The starting design was a 121-residue nanobody that sat against a largely helical surface of its target, a bacterial GntR C-terminal domain-containing protein.

Target sequence: MHWTKEVFVTPFKEDLMEVANLRVLLECHALKLSIDNGDTDWEGNLVSAHHKLSSMEQKMLSGDDSQKEDWKRYDWEFHLALIEACGSRNLISLHSVLYDKYLRYQMLMLTHRGQEAADEHKKMLEAALDRNVEAATKTLTVHIEKGLEHTLAAF

Starting nanobody: QVQLVESGGGLVQPGGSLRLSCAASGFDFSGSIMNWVRQPPGKGLEWVSDISGLGFKITYVDSVEGRFTIIRDNDKKMVYLQMTSLKTEDTAVYYCAKDNGGGGLDSLDHEGQGTQVTVSS

Predicted complex (target, then binder):
Amino acid sequence: MHWTKEVFVTPFKEDLMEVANLRVLLECHALKLSIDNGDTDWEGNLVSAHHKLSSMEQKMLSGDDSQKEDWKRYDWEFHLALIEACGSRNLISLHSVLYDKYLRYQMLMLTHRGQEAADEHKKMLEAALDRNVEAATKTLTVHIEKGLEHTLAAF
Amino acid sequence: QVQLVESGGGLVQPGGSLRLSCAASGFDFSGSIMNWVRQPPGKGLEWVSDISGLGFKITYVDSVEGRFTIIRDNDKKMVYLQMTSLKTEDTAVYYCAKDNGGGGLDSLDHEGQGTQVTVSS
Repeated sequence: MHWTKEVFVTPFKEDLMEVANLRVLLECHALKLSIDNGDTDWEGNLVSAHHKLSSMEQKMLSGDDSQKEDWKRYDWEFHLALIEACGSRNLISLHSVLYDKYLRYQMLMLTHRGQEAADEHKKMLEAALDRNVEAATKTLTVHIEKGLEHTLAAF
Repeated sequence: QVQLVESGGGLVQPGGSLRLSCAASGFDFSGSIMNWVRQPPGKGLEWVSDISGLGFKITYVDSVEGRFTIIRDNDKKMVYLQMTSLKTEDTAVYYCAKDNGGGGLDSLDHEGQGTQVTVSS
């Protein structure tokens, strides 16, 4: 049997698309709950997580790819901080499973979206601090979908 | 610059169907949330539906849910609104709009002329 790149890539593309779709479903709901429930401590934690991520994004934008592992950790921590006040341990656990699968695909493709993703993170922070659920969940949806498109283009 | 061209409106009887089209250009279409809004005679704009860039998230105003379907074709840069079970209350000029992300109607660019839908016996 002759195995081509296209044969191996197609099941991964389908899985990645499903994972991204589930991320939109679960994370938008979790973000709504988190904005509804979050207090000043949640806001402080969110700002701290964003600062760490933003600092790493600027290093990567300057061409320092040696920080890719730290960037993935801070990206995870920021997205976790966004939903951490959602009030559901199971929702956070399901998100963690989906996010870990998504990160594995991103690491396999060795890609990042640069300034565009950084702008989206800042918009998510601002919308969350303003308790603007609509703007926050729309920005998160755009962020996940553009990330999917970018990763798929690397196949 | 953003350009949106709506078409497909017309006169139909109650219970009828229409499919509206919107041709888009001048922006990152697949990266943008697209909306339909409408303006009934003598009234302000009403939001109808939106669809995320890849279609993973779709929402409708309660009054059209189950009757209208928003669809996008990213290869052709088109948005559609499939309308069924039309009621006289659906009479309006329909506009498609690019979502600029701030929430609410003020965040929507509806630069086209719109397309008239008239539901009448």

Structures and binding changes alike were computed from each variant's modelled interface, not measured. Numbering runs sequentially along each chain, without an antibody scheme.

The binder's S52 and the backbone of G53, L54 and F56 hydrogen-bonded to target E145. Binder L54 lay against target E145, L148 and E149, and binder F56 against target A20, N21, V24, E145 and L148. Nearby, binder I33 rested on target K138 and V142, while binder D50 and D99 formed salt bridges with that lysine. This design was the first reference, the best so far, on which swaps were made and judged.

## Design 1: F56→R

The F56→R variant was predicted to be a far weaker binder than the reference. Phenylalanine had occupied a largely nonpolar patch that probably suits a charged side chain poorly. The variant could not be placed reliably, so its contacts were unknown.

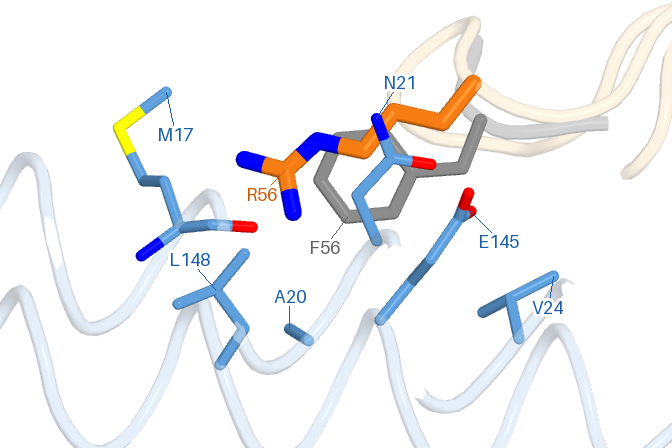
F56→R laid onto the earlier pose, with the old side chain gray, the new one orange, and target M17, A20, N21, V24, E145 and L148 blue. Dashes in these pictures mark polar contacts in a single prediction; the text goes by what most predictions agree on, which may be fewer bonds.

## Design 2: L54→F

Under L54→F, predicted affinity moved upward. The ring kept leucine's contacts and reached target M17 and L152, while binder F56 also met M17. Covering more nonpolar surface may have helped in this setting. This design became the reference.

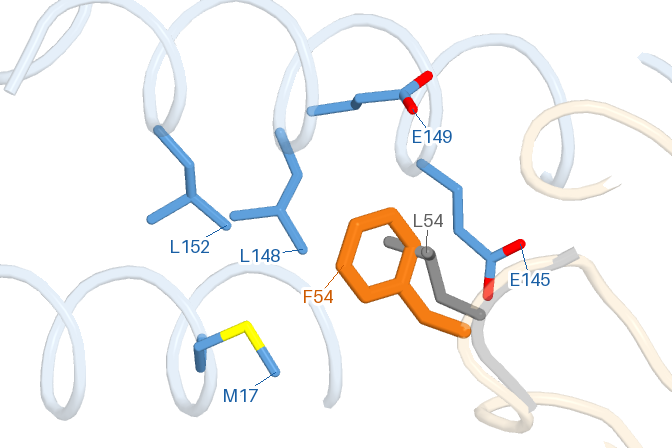
L54→F with target M17, E145, L148, E149 and L152.

## Design 3: I33→F and G55→S

Carrying I33→F and G55→S, the binder formed a stronger modelled interaction than the reference. F33 added target T141 to the contacts with K138 and V142, whereas position 55 only grazed target E145 before and after. The ring offered a plausible explanation, but neither swap was tried alone. Both were carried forward.

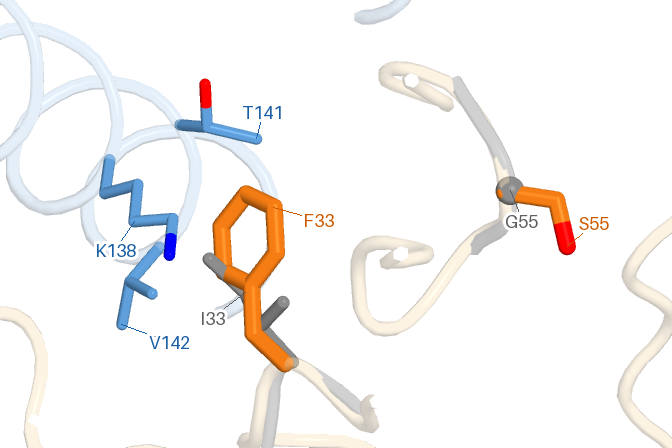
I33→F and G55→S with target K138, T141 and V142.

## Design 4: F33→V and D50→I

The variant with F33→V and D50→I was a weaker predicted binder than the reference. Valine gave up the ring's packing and merely brushed target V142, while isoleucine removed a salt bridge to target K138. The bridge from binder D28 to target K146 also disappeared. Any of these losses could have contributed.

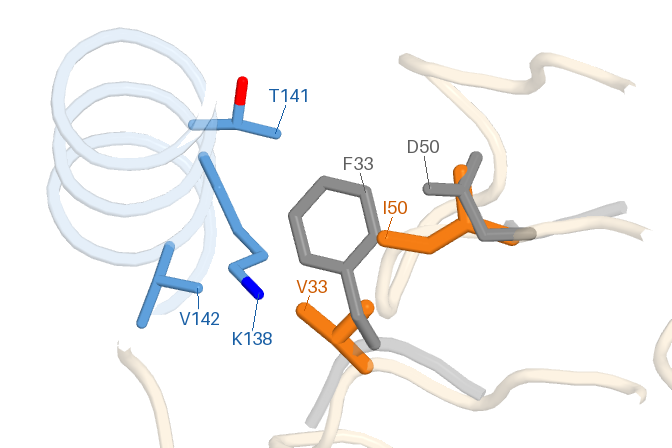
F33→V and D50→I with target K138, T141 and V142.

## Design 5: F54→Y

Under F54→Y, computed affinity hardly moved. Tyrosine lost target M17 but still lay against E145, L148 and E149, which apparently sufficed. The reference kept F54.

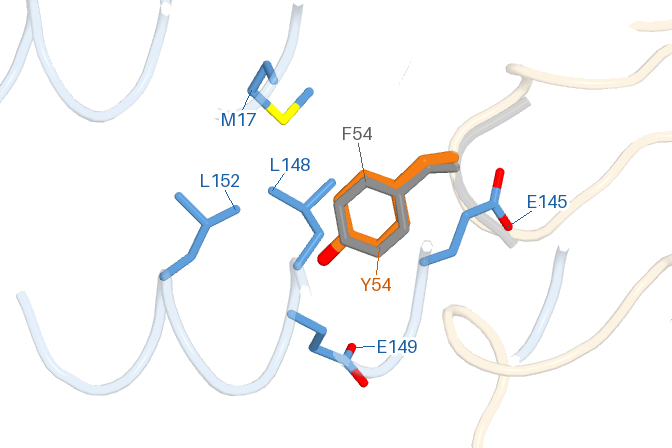
F54→Y with target M17, E145, L148, E149 and L152.

## Design 6: F56→Y

With F56→Y, the binder's predicted interaction was weaker than that of the reference. Tyrosine hydrogen-bonded to the backbone of target M17, but neither it nor binder F54 packed against that methionine any longer. The new bond may not have repaid the cost of taking a hydroxyl out of water.

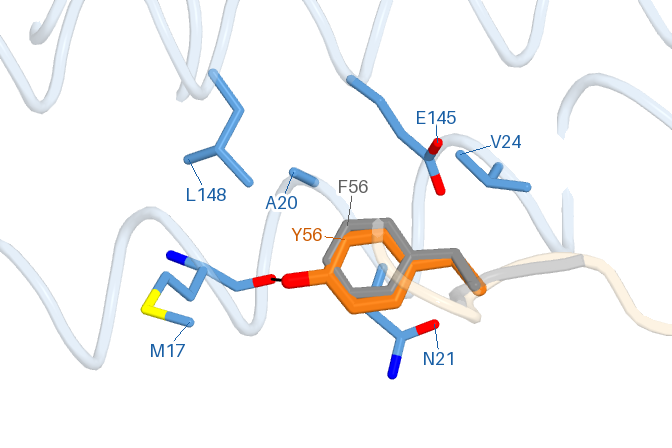
F56→Y with target M17, A20, N21, V24, E145 and L148.

## Design 7: F54→L

Set against the reference, the F54→L variant was predicted to bind about equally well. Leucine retained target E145, L148 and E149, although binder positions 54 and 56 both lost target M17. The contacts did not explain why phenylalanine's earlier advantage failed to reappear. F54 stayed.

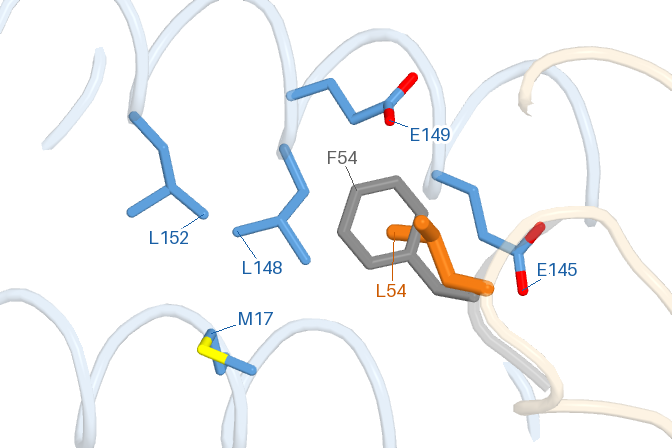
F54→L with target M17, E145, L148, E149 and L152.

## Design 8: F54→R and F56→H

Under F54→R and F56→H, modelled affinity fell steeply. Both positions lost target M17 and L148, and position 54 also lost target E149. Histidine gained a hydrogen bond to target E145, seemingly a poor exchange for nonpolar packing, though the cost could not be divided between the swaps.

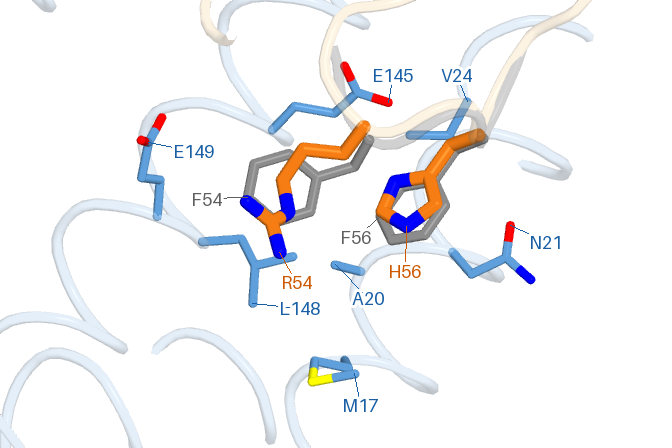
F54→R and F56→H with target M17, A20, N21, V24, E145, L148 and E149.

## Design 9: G101→L

Carrying G101→L, the binder was predicted to engage the target more strongly than the reference did. Glycine had only skimmed target A135 and T139, whereas leucine settled against K138 and V142. A lysine has a long hydrocarbon stem beneath its charge, and leucine probably helped bury it along with the valine. Binder G102 also regained a backbone hydrogen bond to target N132. This design became the reference.

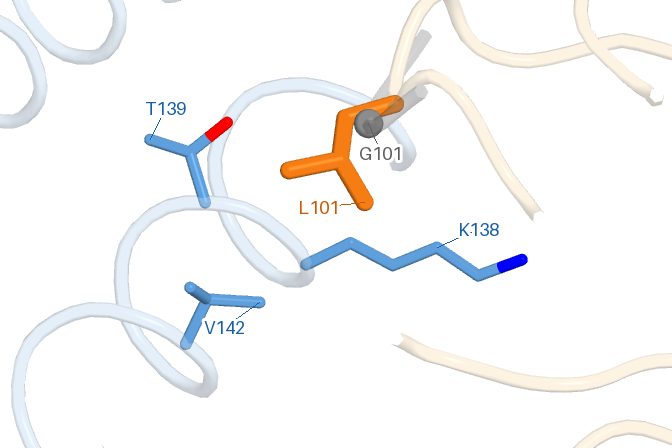
G101→L with target K138, T139 and V142.

## Design 10: F54→W

The F54→W variant was roughly equivalent to the reference in predicted binding. Tryptophan kept phenylalanine's contacts and added target L152, while binder F56 lost target M17. The larger ring seemed to be accommodated without net benefit and was not kept.

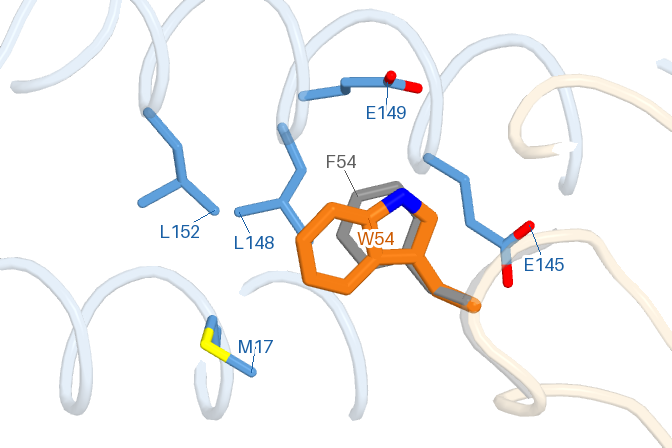
F54→W with target M17, E145, L148, E149 and L152.

## Design 11: F54→T

Under F54→T, expected affinity moved downward. Threonine added a hydrogen bond to target E145 but no longer reached M17, L148 or E149. Binder F56 also shifted, trading target M17 and A20 for L25 and losing its backbone bond to E145. Threonine was probably too small to cover this surface or support its neighbor.

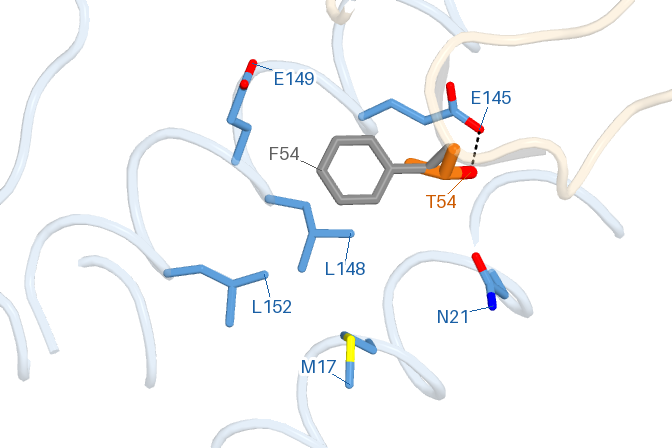
F54→T with target M17, N21, E145, L148, E149 and L152.

## Design 12: F33→N

With F33→N, the binder formed a far weaker computed interaction than the reference. The ring had covered target K138, T141 and V142, but asparagine made only glancing contact with K138 and V142. This single swap suggested that nonpolar bulk at position 33 supported much of the interface.

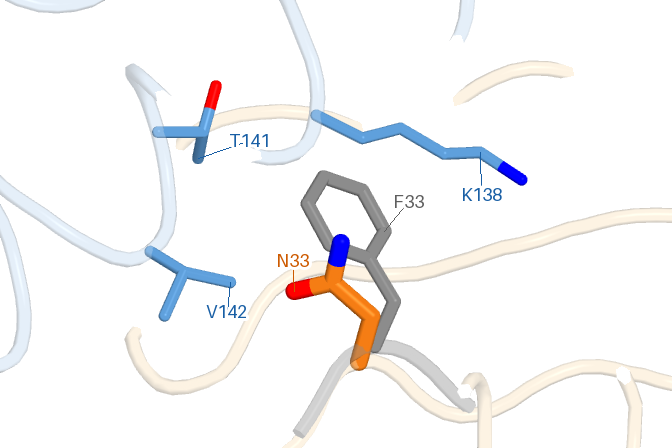
F33→N with target K138, T141 and V142.

## Design 13: S52→H and F56→T

The variant with S52→H and F56→T was a far weaker predicted binder than the reference. The swaps replaced both a serine bonded to target E145 and a ring spanning the patch around target V24 and L148. No dependable arrangement of the complex emerged, and their effects could not be separated.

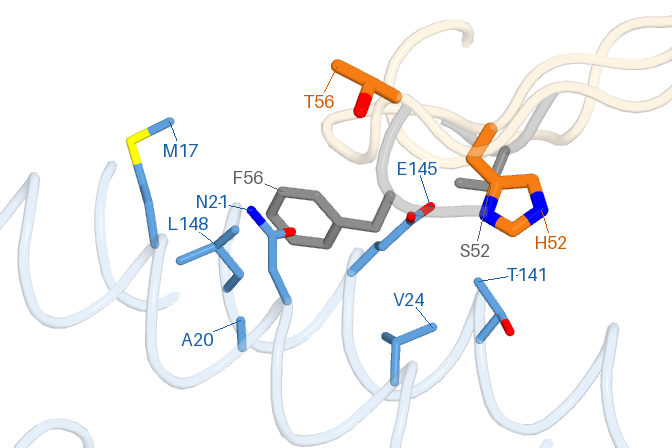
S52→H and F56→T with target M17, A20, N21, V24, T141, E145 and L148.

## Design 14: L101→I

Under L101→I, predicted affinity stayed about level. Isoleucine held on to target K138 and exchanged V142 for A135, so one nonpolar contact apparently stood in for another. The reference retained L101.

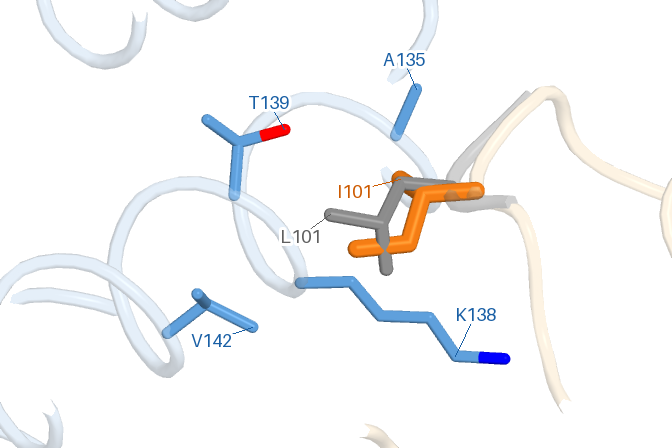
L101→I with target A135, K138, T139 and V142.

## Design 15: S52→M

Carrying S52→M, the binder had a much weaker modelled interaction than the reference. Methionine cannot reproduce serine's hydrogen bond to target E145, and it needs more room. Either could have mattered, but the variant's placement was too uncertain to tell.

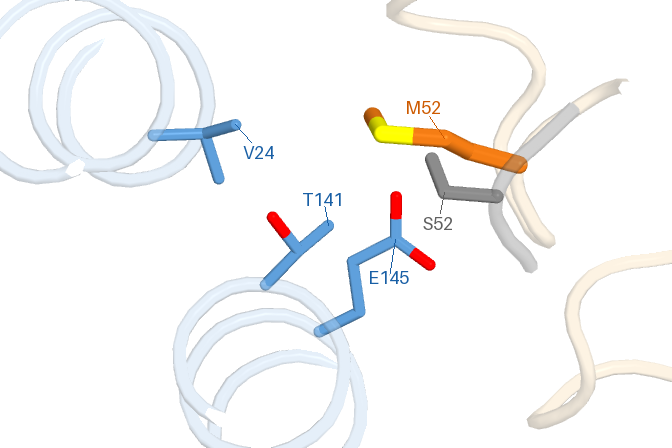
S52→M with target V24, T141 and E145.

## Design 16: S52→K

The S52→K variant was predicted to bind far more weakly than the reference. Lysine could in principle have replaced serine's hydrogen bond to target E145 with a salt bridge, yet no convincing complex resulted. Fit at this position seemed to matter more than opposite charge.

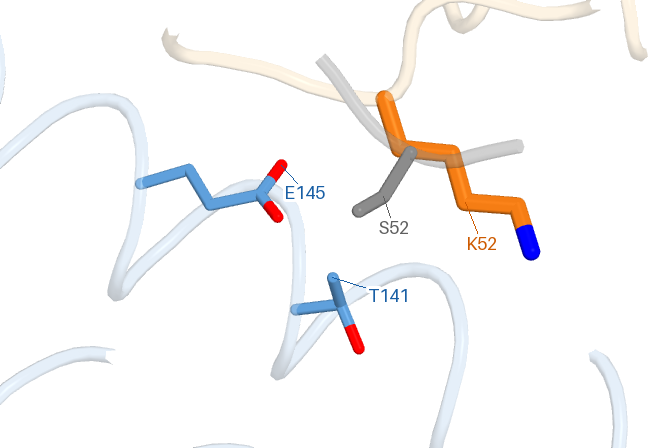
S52→K with target T141 and E145.

## Design 17: S55→Y

Under S55→Y, computed affinity declined. Tyrosine, like serine, scarcely met target E145, and binder F54 lost target M17. The added bulk may have disturbed the loop, though the contacts left the cause unclear.

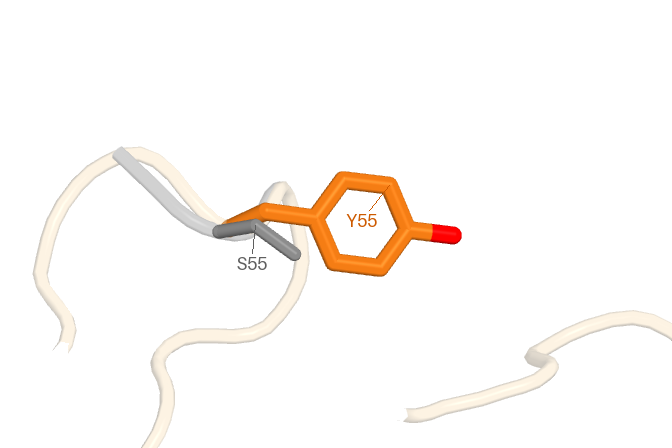
S55→Y, with no target residue near enough to be drawn.

## Design 18: K57→I

With K57→I, the binder's predicted interaction roughly matched that of the reference. Lysine had leaned on target C28 and T141, and isoleucine met V24 instead. Binder F54 gained target L152, while binder F56 lost its backbone bond to target E145. These changes apparently balanced, and K57 stayed.

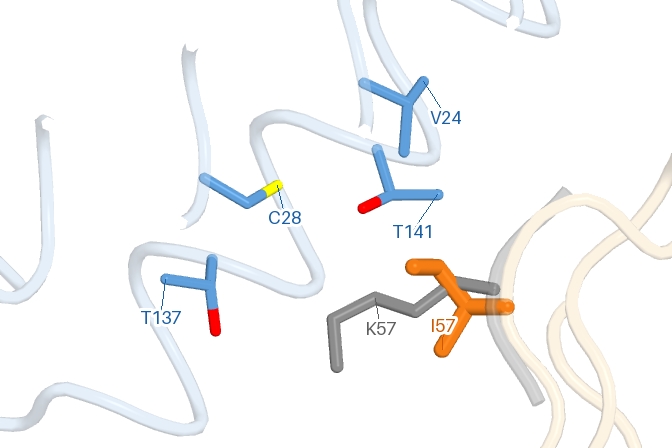
K57→I with target V24, C28, T137 and T141.

## The resulting nanobody

The best overall was design 9, which carried I33→F, L54→F, G55→S and G101→L. It was predicted to bind far more strongly than the starting design, and its interface was modelled with confidence.

Final sequence: QVQLVESGGGLVQPGGSLRLSCAASGFDFSGSFMNWVRQPPGKGLEWVSDISGFSFKITYVDSVEGRFTIIRDNDKKMVYLQMTSLKTEDTAVYYCAKDNLGGGLDSLDHEGQGTQVTVSS

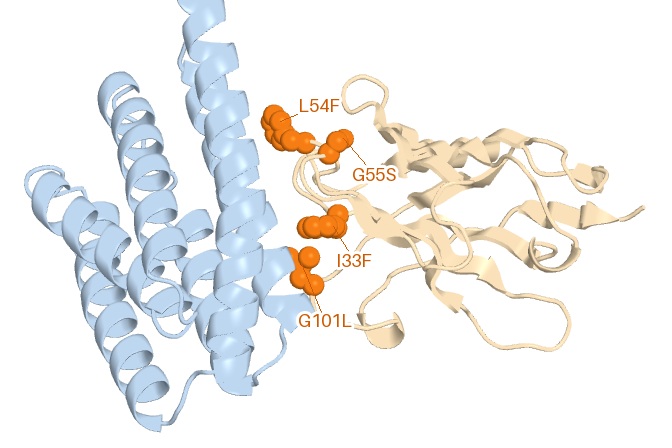
The whole final complex, with the target pale blue, the binder pale orange, and side chains that differ from the start as orange spheres.

## What the target favored

The predictions favored nonpolar cover over two target patches. At the patch around target A20, V24 and L148, binder position 56 did best with phenylalanine, and even tyrosine fell short. Position 54 was more permissive, accepting leucine or the aromatic F, Y and W, but not threonine. At the patch around target K138 and V142, the favored binder residues were phenylalanine at 33 and leucine or isoleucine at 101. Salt bridges from binder D50 and D99 to target K138 accompanied them, although their worth was never isolated.

Between the patches, the predictions favored keeping the small S52 and the adjoining binder backbone hydrogen-bonded to target E145. They argued against long side chains at binder position 52, even a positively charged one, against tyrosine's bulk at 55, and against trading the packing at 33, 54 or 56 for small polar or charged side chains.